# A minibinder on the strands of phenylalanyl-tRNA synthetase

Target, from the Flavobacteriaceae phenylalanyl-tRNA synthetase alpha subunit: MKKDIDIPVVEDVYVAIVYEWDDEMLTKVWNAYLINNKETAIEMAIIVSNGSNDTDKTATIRHGLGTLEGKSFKKFEPLQEEIFALDNVFSLSFFSNNRLFDKKYIFKKNTISSKALTTIPLIGKEGIITP

Starting minibinder, 74 residues: SREEDILRFLGLLYPFIEDENINDEEVAQHLVDLVKKFGLSPDIVEKAFKENFGFSEEGKKALKRVIDKLREKV

Computed backbone of the complex, before any changes:
Amino acid sequence: MKKDIDIPVVEDVYVAIVYEWDDEMLTKVWNAYLINNKETAIEMAIIVSNGSNDTDKTATIRHGLGTLEGKSFKKFEPLQEEIFALDNVFSLSFFSNNRLFDKKYIFKKNTISSKALTTIPLIGKEGIITP
Amino acid sequence: SREEDILRFLGLLYPFIEDENINDEEVAQHLVDLVKKFGLSPDIVEKAFKENFGFSEEGKKALKRVIDKLREKV
């Protein structure tokens, strides 16, 4: 009996939490971005986000992101600092080459912090990224 | 497989159809993308939802609204 499912591995697609100036340049804010570092587009992208710890859960938020061209990125969710005390999970699904890919991006509680900033690929801004 | 990928995608939408906070238009547009990508019909999508997922009475009404919008768009 062979396996019925060959779930493809997600490569070159990332979620990053970027620390950047707001549109009015008054304060710095945190935003979640989907990054397509592939050479080709990804299609019908959906991200489901939620946060939790032992006692609390946020509402589940669904983001339909559609198509991201190769070597592009898209901001999808503003983050308030209150949620950094939670484990924040972004569950991505997208089609590429008529196959559905899935990956969870987990930002463990207390790891999103201005003390942990790095330069985010492609975007070139400061943020937190998970493999 | 193709069929497994389609069902997994419907599974992403199922909780939001079952949830009272549904945006009918947005969900329907995701289904338009799916049917066009794989050459499906709205009837096949509706059947797949009904056969593979459990809906409350309110969820059944929401599914009907979403499928009606899908039919209008294709």
């Amino acid at each position: 009996m062979k396996k019925d499912i060959d779930i493809p591995v997600v490569e070159d697609v990332y979620v990053a939490i970027v620390y950047e100036w707001d549109d009015e340049m008054l304060t710095k804010v945190w935003n979640a971005y989907l990054i397509n570092n592939k050479e080709t587009a990804i299609e019908m992208a959906i991200i489901v986000s939620n946060g939790s710890n032992d006692t609390d859960k946020t509402a589940t938020i669904r983001h339909g992101l559609g198509t991201l061209e190769g070597k592009s990125f898209k901001k999808f969710e503003p983050l308030q600092e209150e949620i950094f005390a939670l484990d924040n999970v972004f569950s991505l699904s997208f089609f590429s080459n008529n196959r559905l890919f899935d990956k969870k991006y987990i930002f463990k509680k207390n790891t999103i912090s201005s003390k942990a900033l790095t330069t985010i690929p492609l975007i070139g801004k400061e943020g937190i990224i998970t493999p | 497989s193709r069929e497994e990928d389609i069902l997994r995608f419907l599974g992403l939408l199922y909780p939001f159809i079952e949830d009272e906070n549904i945006n009918d238009e947005e969900v329907a547009q995701h289904l338009v993308d799916l049917v066009k990508k794989f050459g499906l019909s709205p009837d096949i999508v509706e059947k797949a939802f009904k056969e593979n997922f459990g809906f409350s009475e309110e969820g059944k009404k929401a599914l009907k609204r979403v499928i009606d919008k899908l039919r209008e768009k294709v």

The site lay across the target's strands and adjoining loops, where Met44, Ile46, Phe95 and Leu100 formed a hydrophobic patch bordered by charged Glu43, Arg62 and Asp102. The binder faced it with helices 1 and 2.

Each candidate was made from the running best and compared with it. All structures and changes in binding described here were predicted, not measured.

## The hydrophobic patch and its surroundings

Against the target, the Leu40→Phe candidate was predicted to perform on par with the starting design. This binder loop position made no lasting contact with either side chain, and the substitution was not kept.

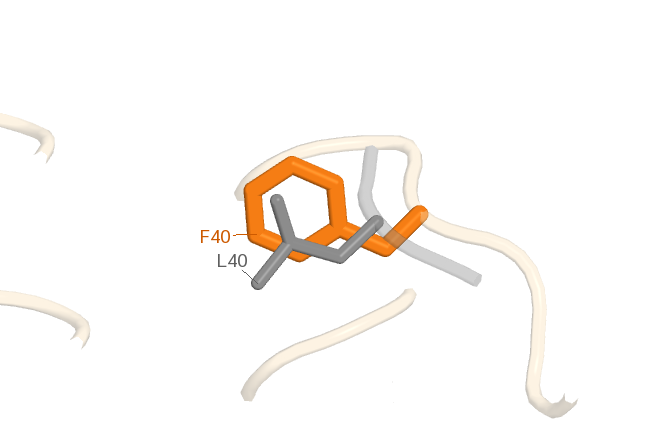
Leu40→Phe, old side chain gray and new orange, with no target residue (blue in other close-ups) near enough to draw. Only one of the repeated predictions is pictured each time, with dashes for its possible hydrogen bonds; only those that persist from model to model count as bonds in the text.

With Phe16→Tyr and Leu34→Phe applied, predicted binding was greatly reduced. Phe16 in helix 1 had rested on the target's Val48 and Arg62, and Leu34 in helix 2 on its Met44. The candidate could not be placed reliably. Both substitutions added bulk, so crowding was possible, but neither could be singled out.

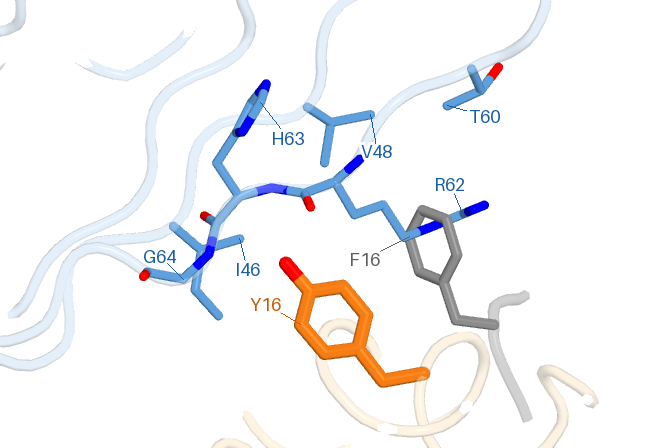
Phe16→Tyr near target Ile46, Val48 and Arg62.

According to the prediction, Phe9→Leu made the binder worse at holding the target. From helix 1, the ring had spanned the target's Met44, Ile46 and Phe95, whereas leucine reached only Met44. Binder Asp5 also lost its hold on target Leu100. Leucine was probably too small to bridge the patch.

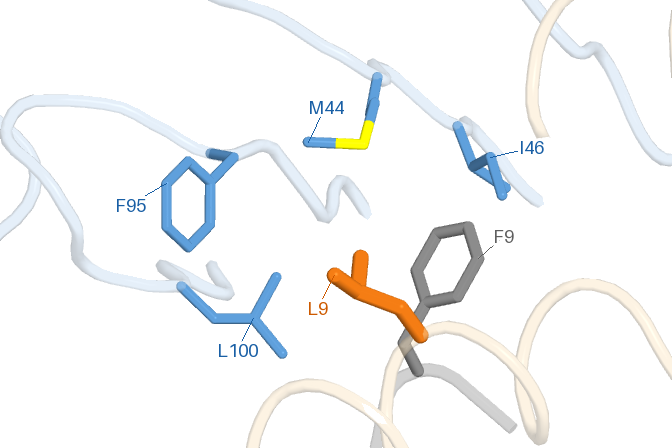
Phe9→Leu among target Met44, Ile46, Phe95 and Leu100.

The candidate with Phe16→Val and Lys37→Arg was predicted to perform far worse than the running best. Lys37 in helix 2 had formed a salt bridge with target Glu43 and a hydrogen bond with Asn98 while lying against Met44 and Phe95. No dependable complex emerged, so the cause could have been valine's short reach, arginine's broader tip, or both.

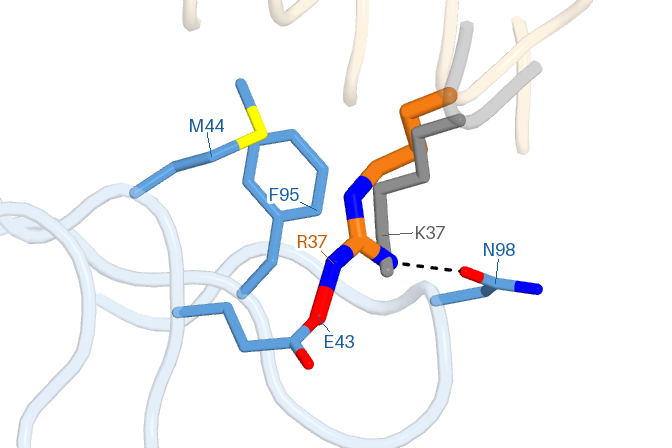
Lys37→Arg beside target Glu43, Met44, Phe95 and Asn98.

With Phe9→Tyr and Phe16→His applied, predicted binding was maintained, and the starting design remained the running best. Tyrosine preserved the ring's packing against the target's Met44, Ile46 and Phe95. Histidine stayed on target Arg62 but left Val48.

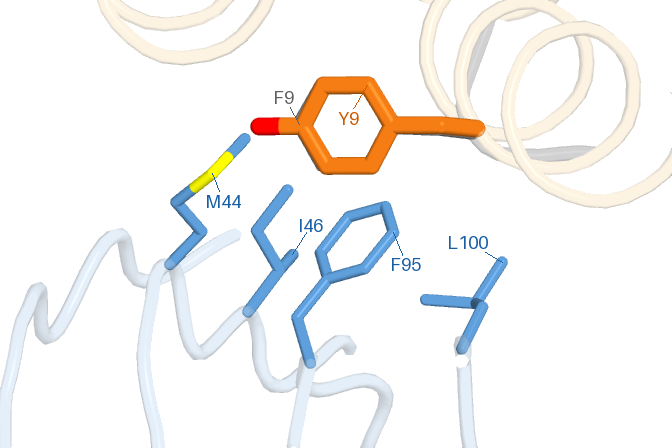
Phe9→Tyr among target Met44, Ile46, Phe95 and Leu100.

In the prediction, Phe38→Leu made the binder worse at holding the target. This helix 2 side chain shifted from target Phe95 to the polar Asn98. Losing the contact between rings may have mattered in this design, even though binder Leu34 now reached Phe95.

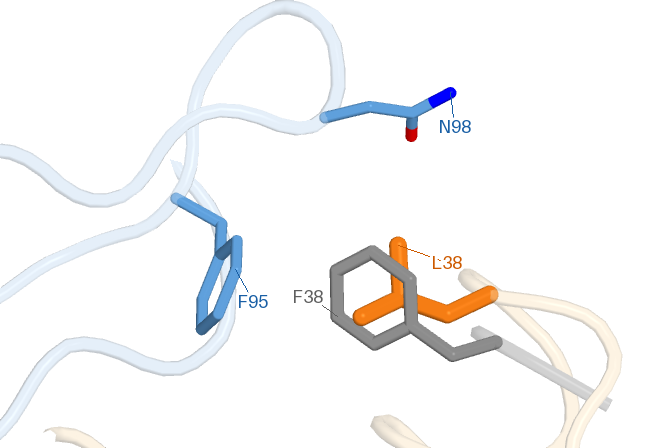
Phe38→Leu beside target Phe95 and Asn98.

Against the target, the candidate with Phe9→Tyr and Phe16→Met was predicted to perform far better than the running best, and both substitutions were carried forward. Tyr9 kept the old ring's contacts. Met16 exchanged target Val48 for Ile46 and stayed on Arg62, which binder Pro15 now also touched. Only position 16 distinguished this candidate from the histidine version, suggesting that a flexible, nonpolar chain fitted better beside Ile46. Tyrosine's own contribution was not isolated.

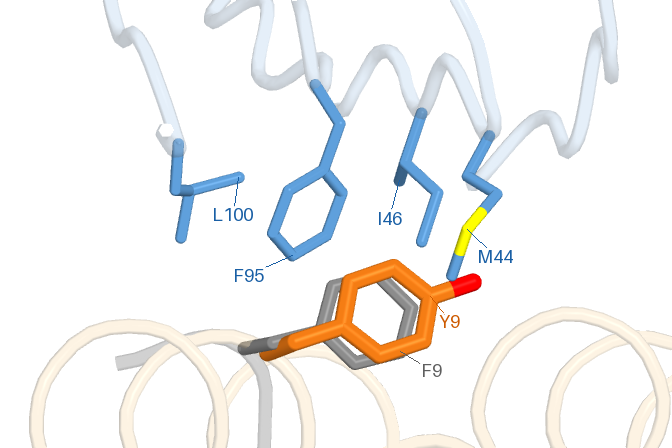
Phe9→Tyr facing target Met44, Ile46, Phe95 and Leu100.

With Leu12→Phe and Leu34→Lys applied, expected binding fell sharply. Leu12 in helix 1 had touched target Ile46, and Leu34 had touched Met44. The candidate's placement was uncertain, so a crowded ring or a charge beside the hydrophobic patch remained only possible explanations.

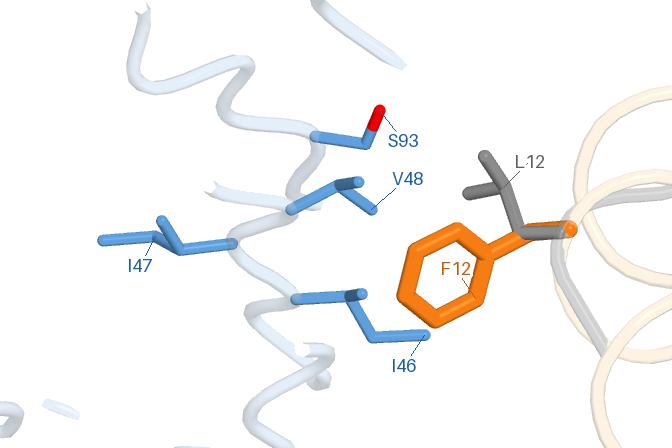
Leu12→Phe, overlaid on the earlier design's pose, near target Ile46, Val48 and Ser93.

## The edges and centre of the site

According to the prediction, Lys37→Met made the binder better at holding the target, and it was kept. Methionine gave up the salt bridge to target Glu43 and the hydrogen bond to Asn98, but packed against those residues, Met44 and Phe95. Binder Tyr9 gained a hydrogen bond to the Met44 backbone and contact with Leu100. Exposed salt bridges often contribute little, and the added contacts apparently outweighed this one.

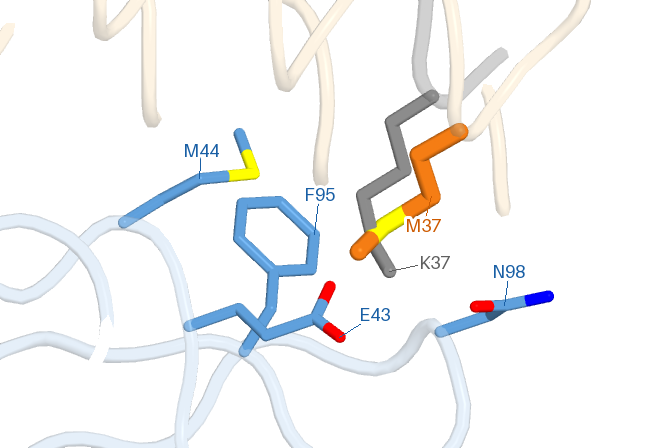
Lys37→Met beside target Glu43, Met44, Phe95 and Asn98.

The Tyr9→Glu candidate was predicted to perform far worse than the running best. Tyrosine had covered the target's Met44, Ile46, Phe95 and Leu100, and with glutamate no reliable arrangement was found. Replacing a ring with a charge on this nonpolar surface probably both cost packing and deprived the charge of water.

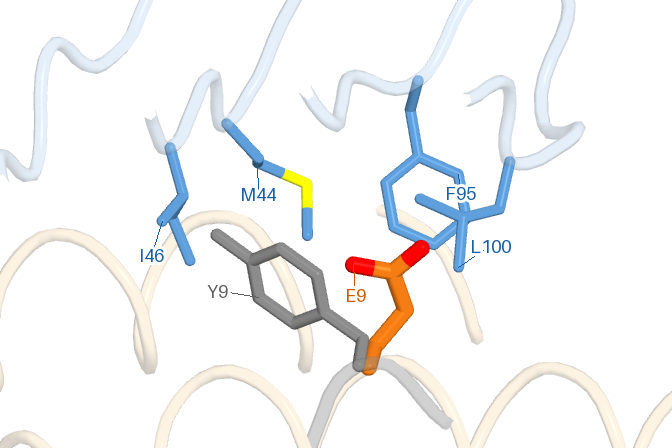
Tyr9→Glu, overlaid on the earlier design's pose, among target Met44, Ile46, Phe95 and Leu100.

With Leu7→Ile and Ile22→Met applied, computed binding was greatly reduced. Position 7 in helix 1 had no persistent contact before or after, while loop position 22, previously free of steady contact, now grazed target Arg62 and Gly64. Binder Glu26 stopped packing against Gly64. These small changes did not explain so large a loss.

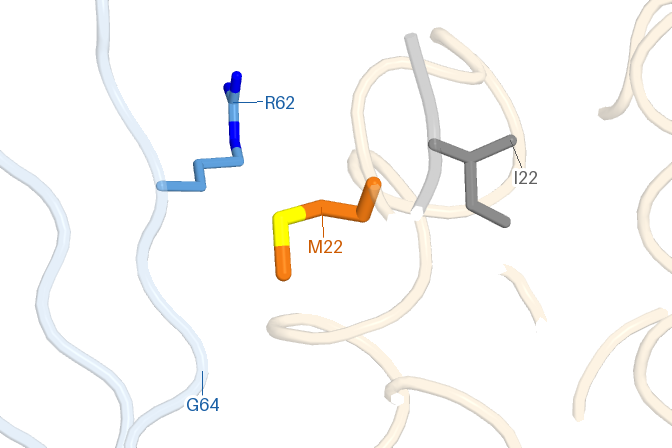
Ile22→Met near target Arg62 and Gly64.

In the prediction, Asp5→Ile with Phe38→Ile made the binder worse at holding the target. Ile5 in helix 1 still touched target Phe95 and Leu100 but lacked aspartate's hydrogen bond to the Leu100 backbone. Ile38 lost the ring's contacts with Phe95 and Asn98. Either loss could have been responsible.

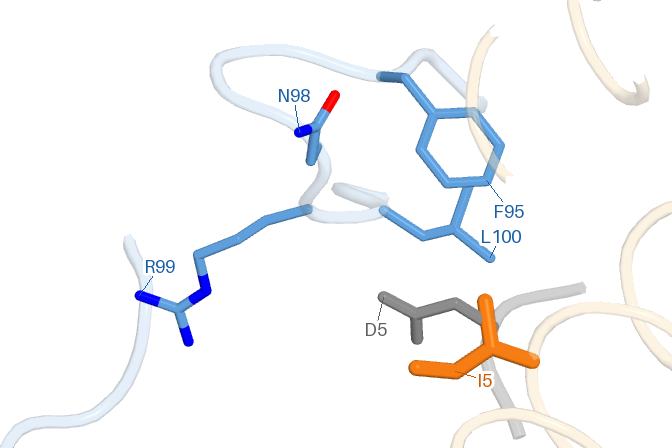
Asp5→Ile near target Phe95, Asn98, Arg99 and Leu100.

## Target Arg62 and the face of helix 2

Against the target, the candidate with Pro15→Glu and His30→Leu was predicted to perform better than the running best, and both substitutions were carried forward. Where proline in helix 1 had merely touched target Arg62, glutamate added a salt bridge, as did Asp19 in a binder loop. In helix 2, Leu30 gave up histidine's hydrogen bonds to the backbone of target Ala45 and Gly66, stayed on Met44 and reached Ile46. Charge pairing, nonpolar packing or both may have helped.

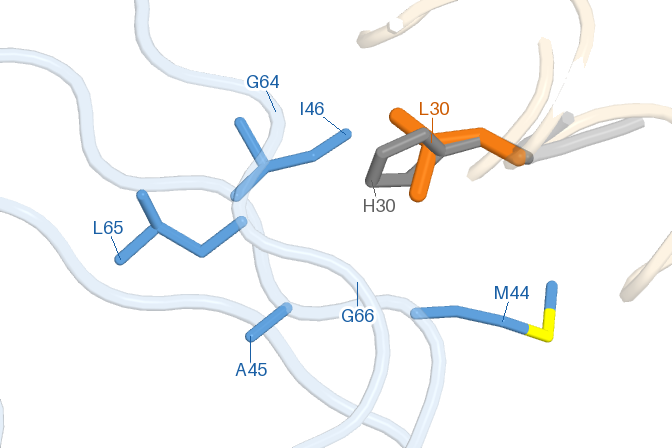
His30→Leu near target Met44, Ala45, Ile46, Gly64 and Gly66.

With Leu34→Val and Phe38→Leu applied, predicted binding was maintained, and neither was kept. Valine only brushed target Met44, and position 38 came away from Phe95. Binder Ile6 now reached Phe95, perhaps compensating. Phe38→Leu had hurt the starting design, so its cost seemed to depend on the surrounding residues.

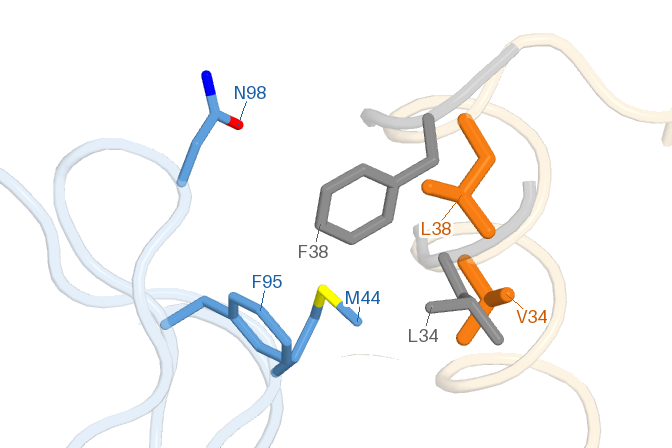
Leu34→Val and Phe38→Leu near target Met44, Phe95 and Asn98.

According to the prediction, Phe38→Ile alone made the binder no better or worse at holding the target, and it was not adopted. The ring's contact with target Phe95 disappeared and was apparently dispensable by now. This hinted that Asp5→Ile had caused the earlier pair's decline, although the running best had since changed.

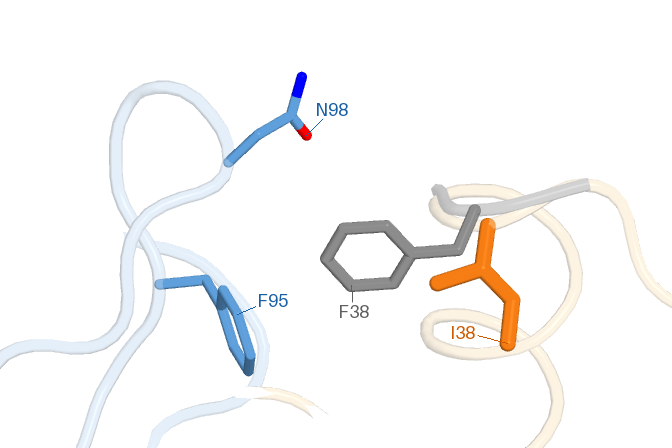
Phe38→Ile beside target Phe95 and Asn98.

The Leu34→Ala candidate was predicted to perform on par with the running best, which stayed unchanged. Alanine scarcely reached target Met44, where leucine had packed, but binder Phe38 now touched that residue and may have filled in.

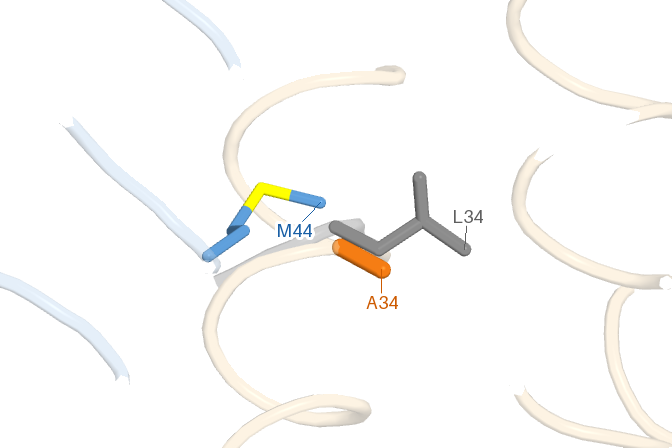
Leu34→Ala beside target Met44.

With Glu26→Asn and Met37→Asn applied, expected binding was about the same, and neither was kept. Asn26 in helix 2 preserved glutamate's packing and hydrogen bond at the backbone of target Gly64. Asn37 traded methionine's broad packing for a hydrogen bond to target Glu43, suggesting that this edge could also accept a neutral polar group.

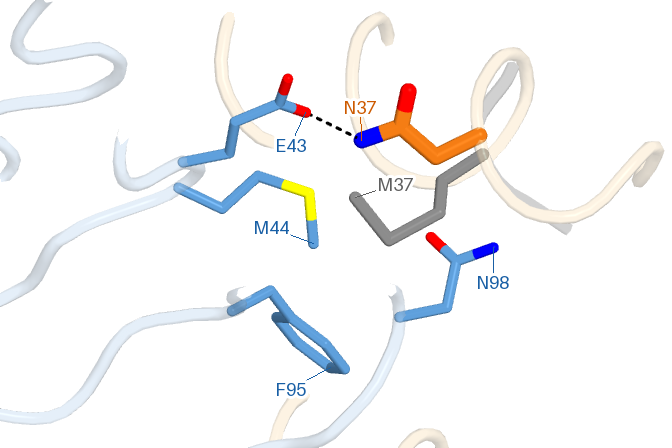
Met37→Asn beside target Glu43, Met44, Phe95 and Asn98.

In the prediction, Leu30→Tyr with Met37→Lys made the binder far worse at holding the target. Lysine restored its polar bonds to target Glu43 and Asn98. Tyrosine stayed on target Ile46 but left Met44 and hydrogen-bonded to the backbone of Gly64, Leu65 and Gly66, while binder Glu26 lost Gly64. The added polar bonds evidently did not repay what was displaced.

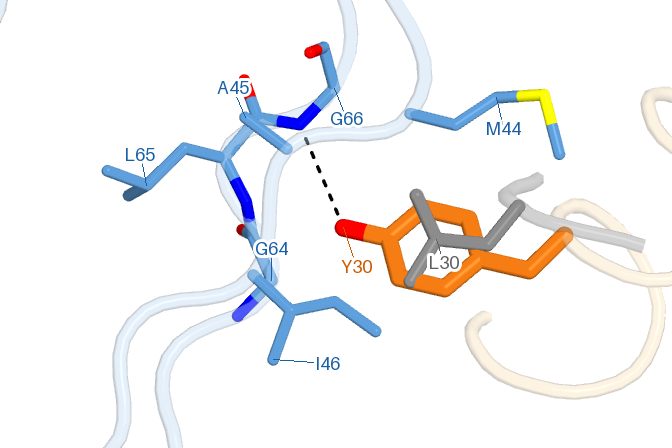
Leu30→Tyr near target Met44, Ile46, Gly64, Leu65 and Gly66.

Against the target, the candidate with Leu30→Tyr alone was predicted to perform far worse than the running best. The ring again left target Met44 for Gly64, where binder Glu26 lost its packing and hydrogen bond. Tyrosine therefore sufficed for a large loss, probably by displacing Glu26 and giving up leucine's fit against Met44.

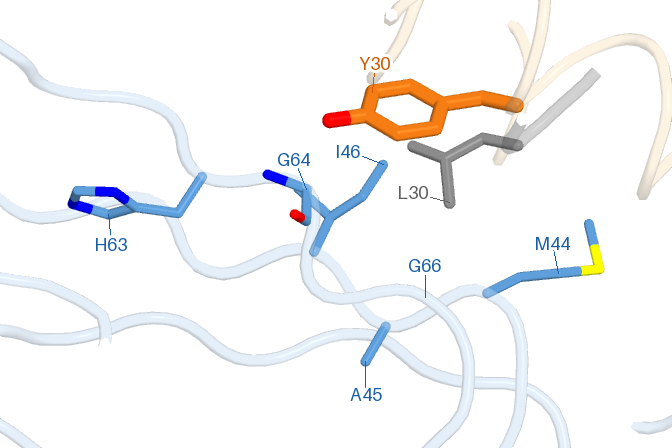
Leu30→Tyr near target Met44, Ile46, His63 and Gly64.

## The whole interface

The best design overall: SREEDILRYLGLLYEMIEDENINDEEVAQLLVDLVKMFGLSPDIVEKAFKENFGFSEEGKKALKRVIDKLREKV

It carried Phe9→Tyr, Pro15→Glu, Phe16→Met, His30→Leu and Lys37→Met. It was predicted to bind far better than the starting design, through a confidently modelled interface.

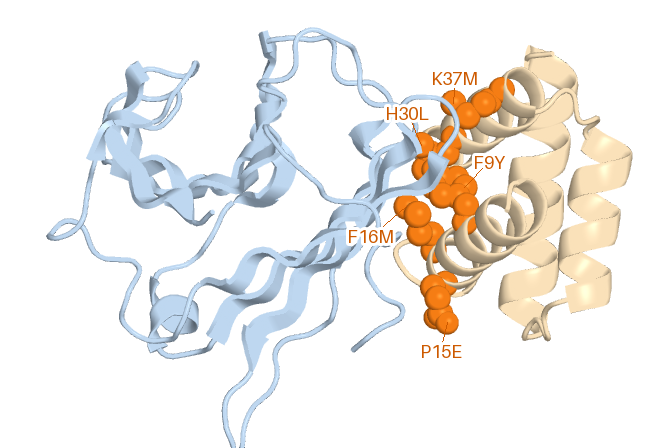
The final complex, target pale blue and binder pale orange, with side chains that differ from the start as orange spheres.

The predictions favored nonpolar cover over the target's Met44, Ile46, Phe95 and Leu100. On the binder, this meant an aromatic ring at 9, methionine at 16 and leucine at 30, supported by Leu12. Position 37 did best uncharged: methionine improved on lysine, and asparagine was tolerated alongside Asn26. Positions 34 and 38 accepted smaller nonpolar side chains once the rest was in place.

Around that core, the favored design placed acidic Glu15 and Asp19 by target Arg62 and basic Arg8 by target Asp102, with hydrogen bonds from binder positions 5 and 26 to the target's backbone. The predictions argued against leucine or a negative charge at 9 and against tyrosine at 30. Less certainly, because they were tried only together, they disfavored pairing Tyr16 with Phe34, Val16 with Arg37, Phe12 with Lys34, Ile7 with Met22, and Ile5 with Ile38 in the binder.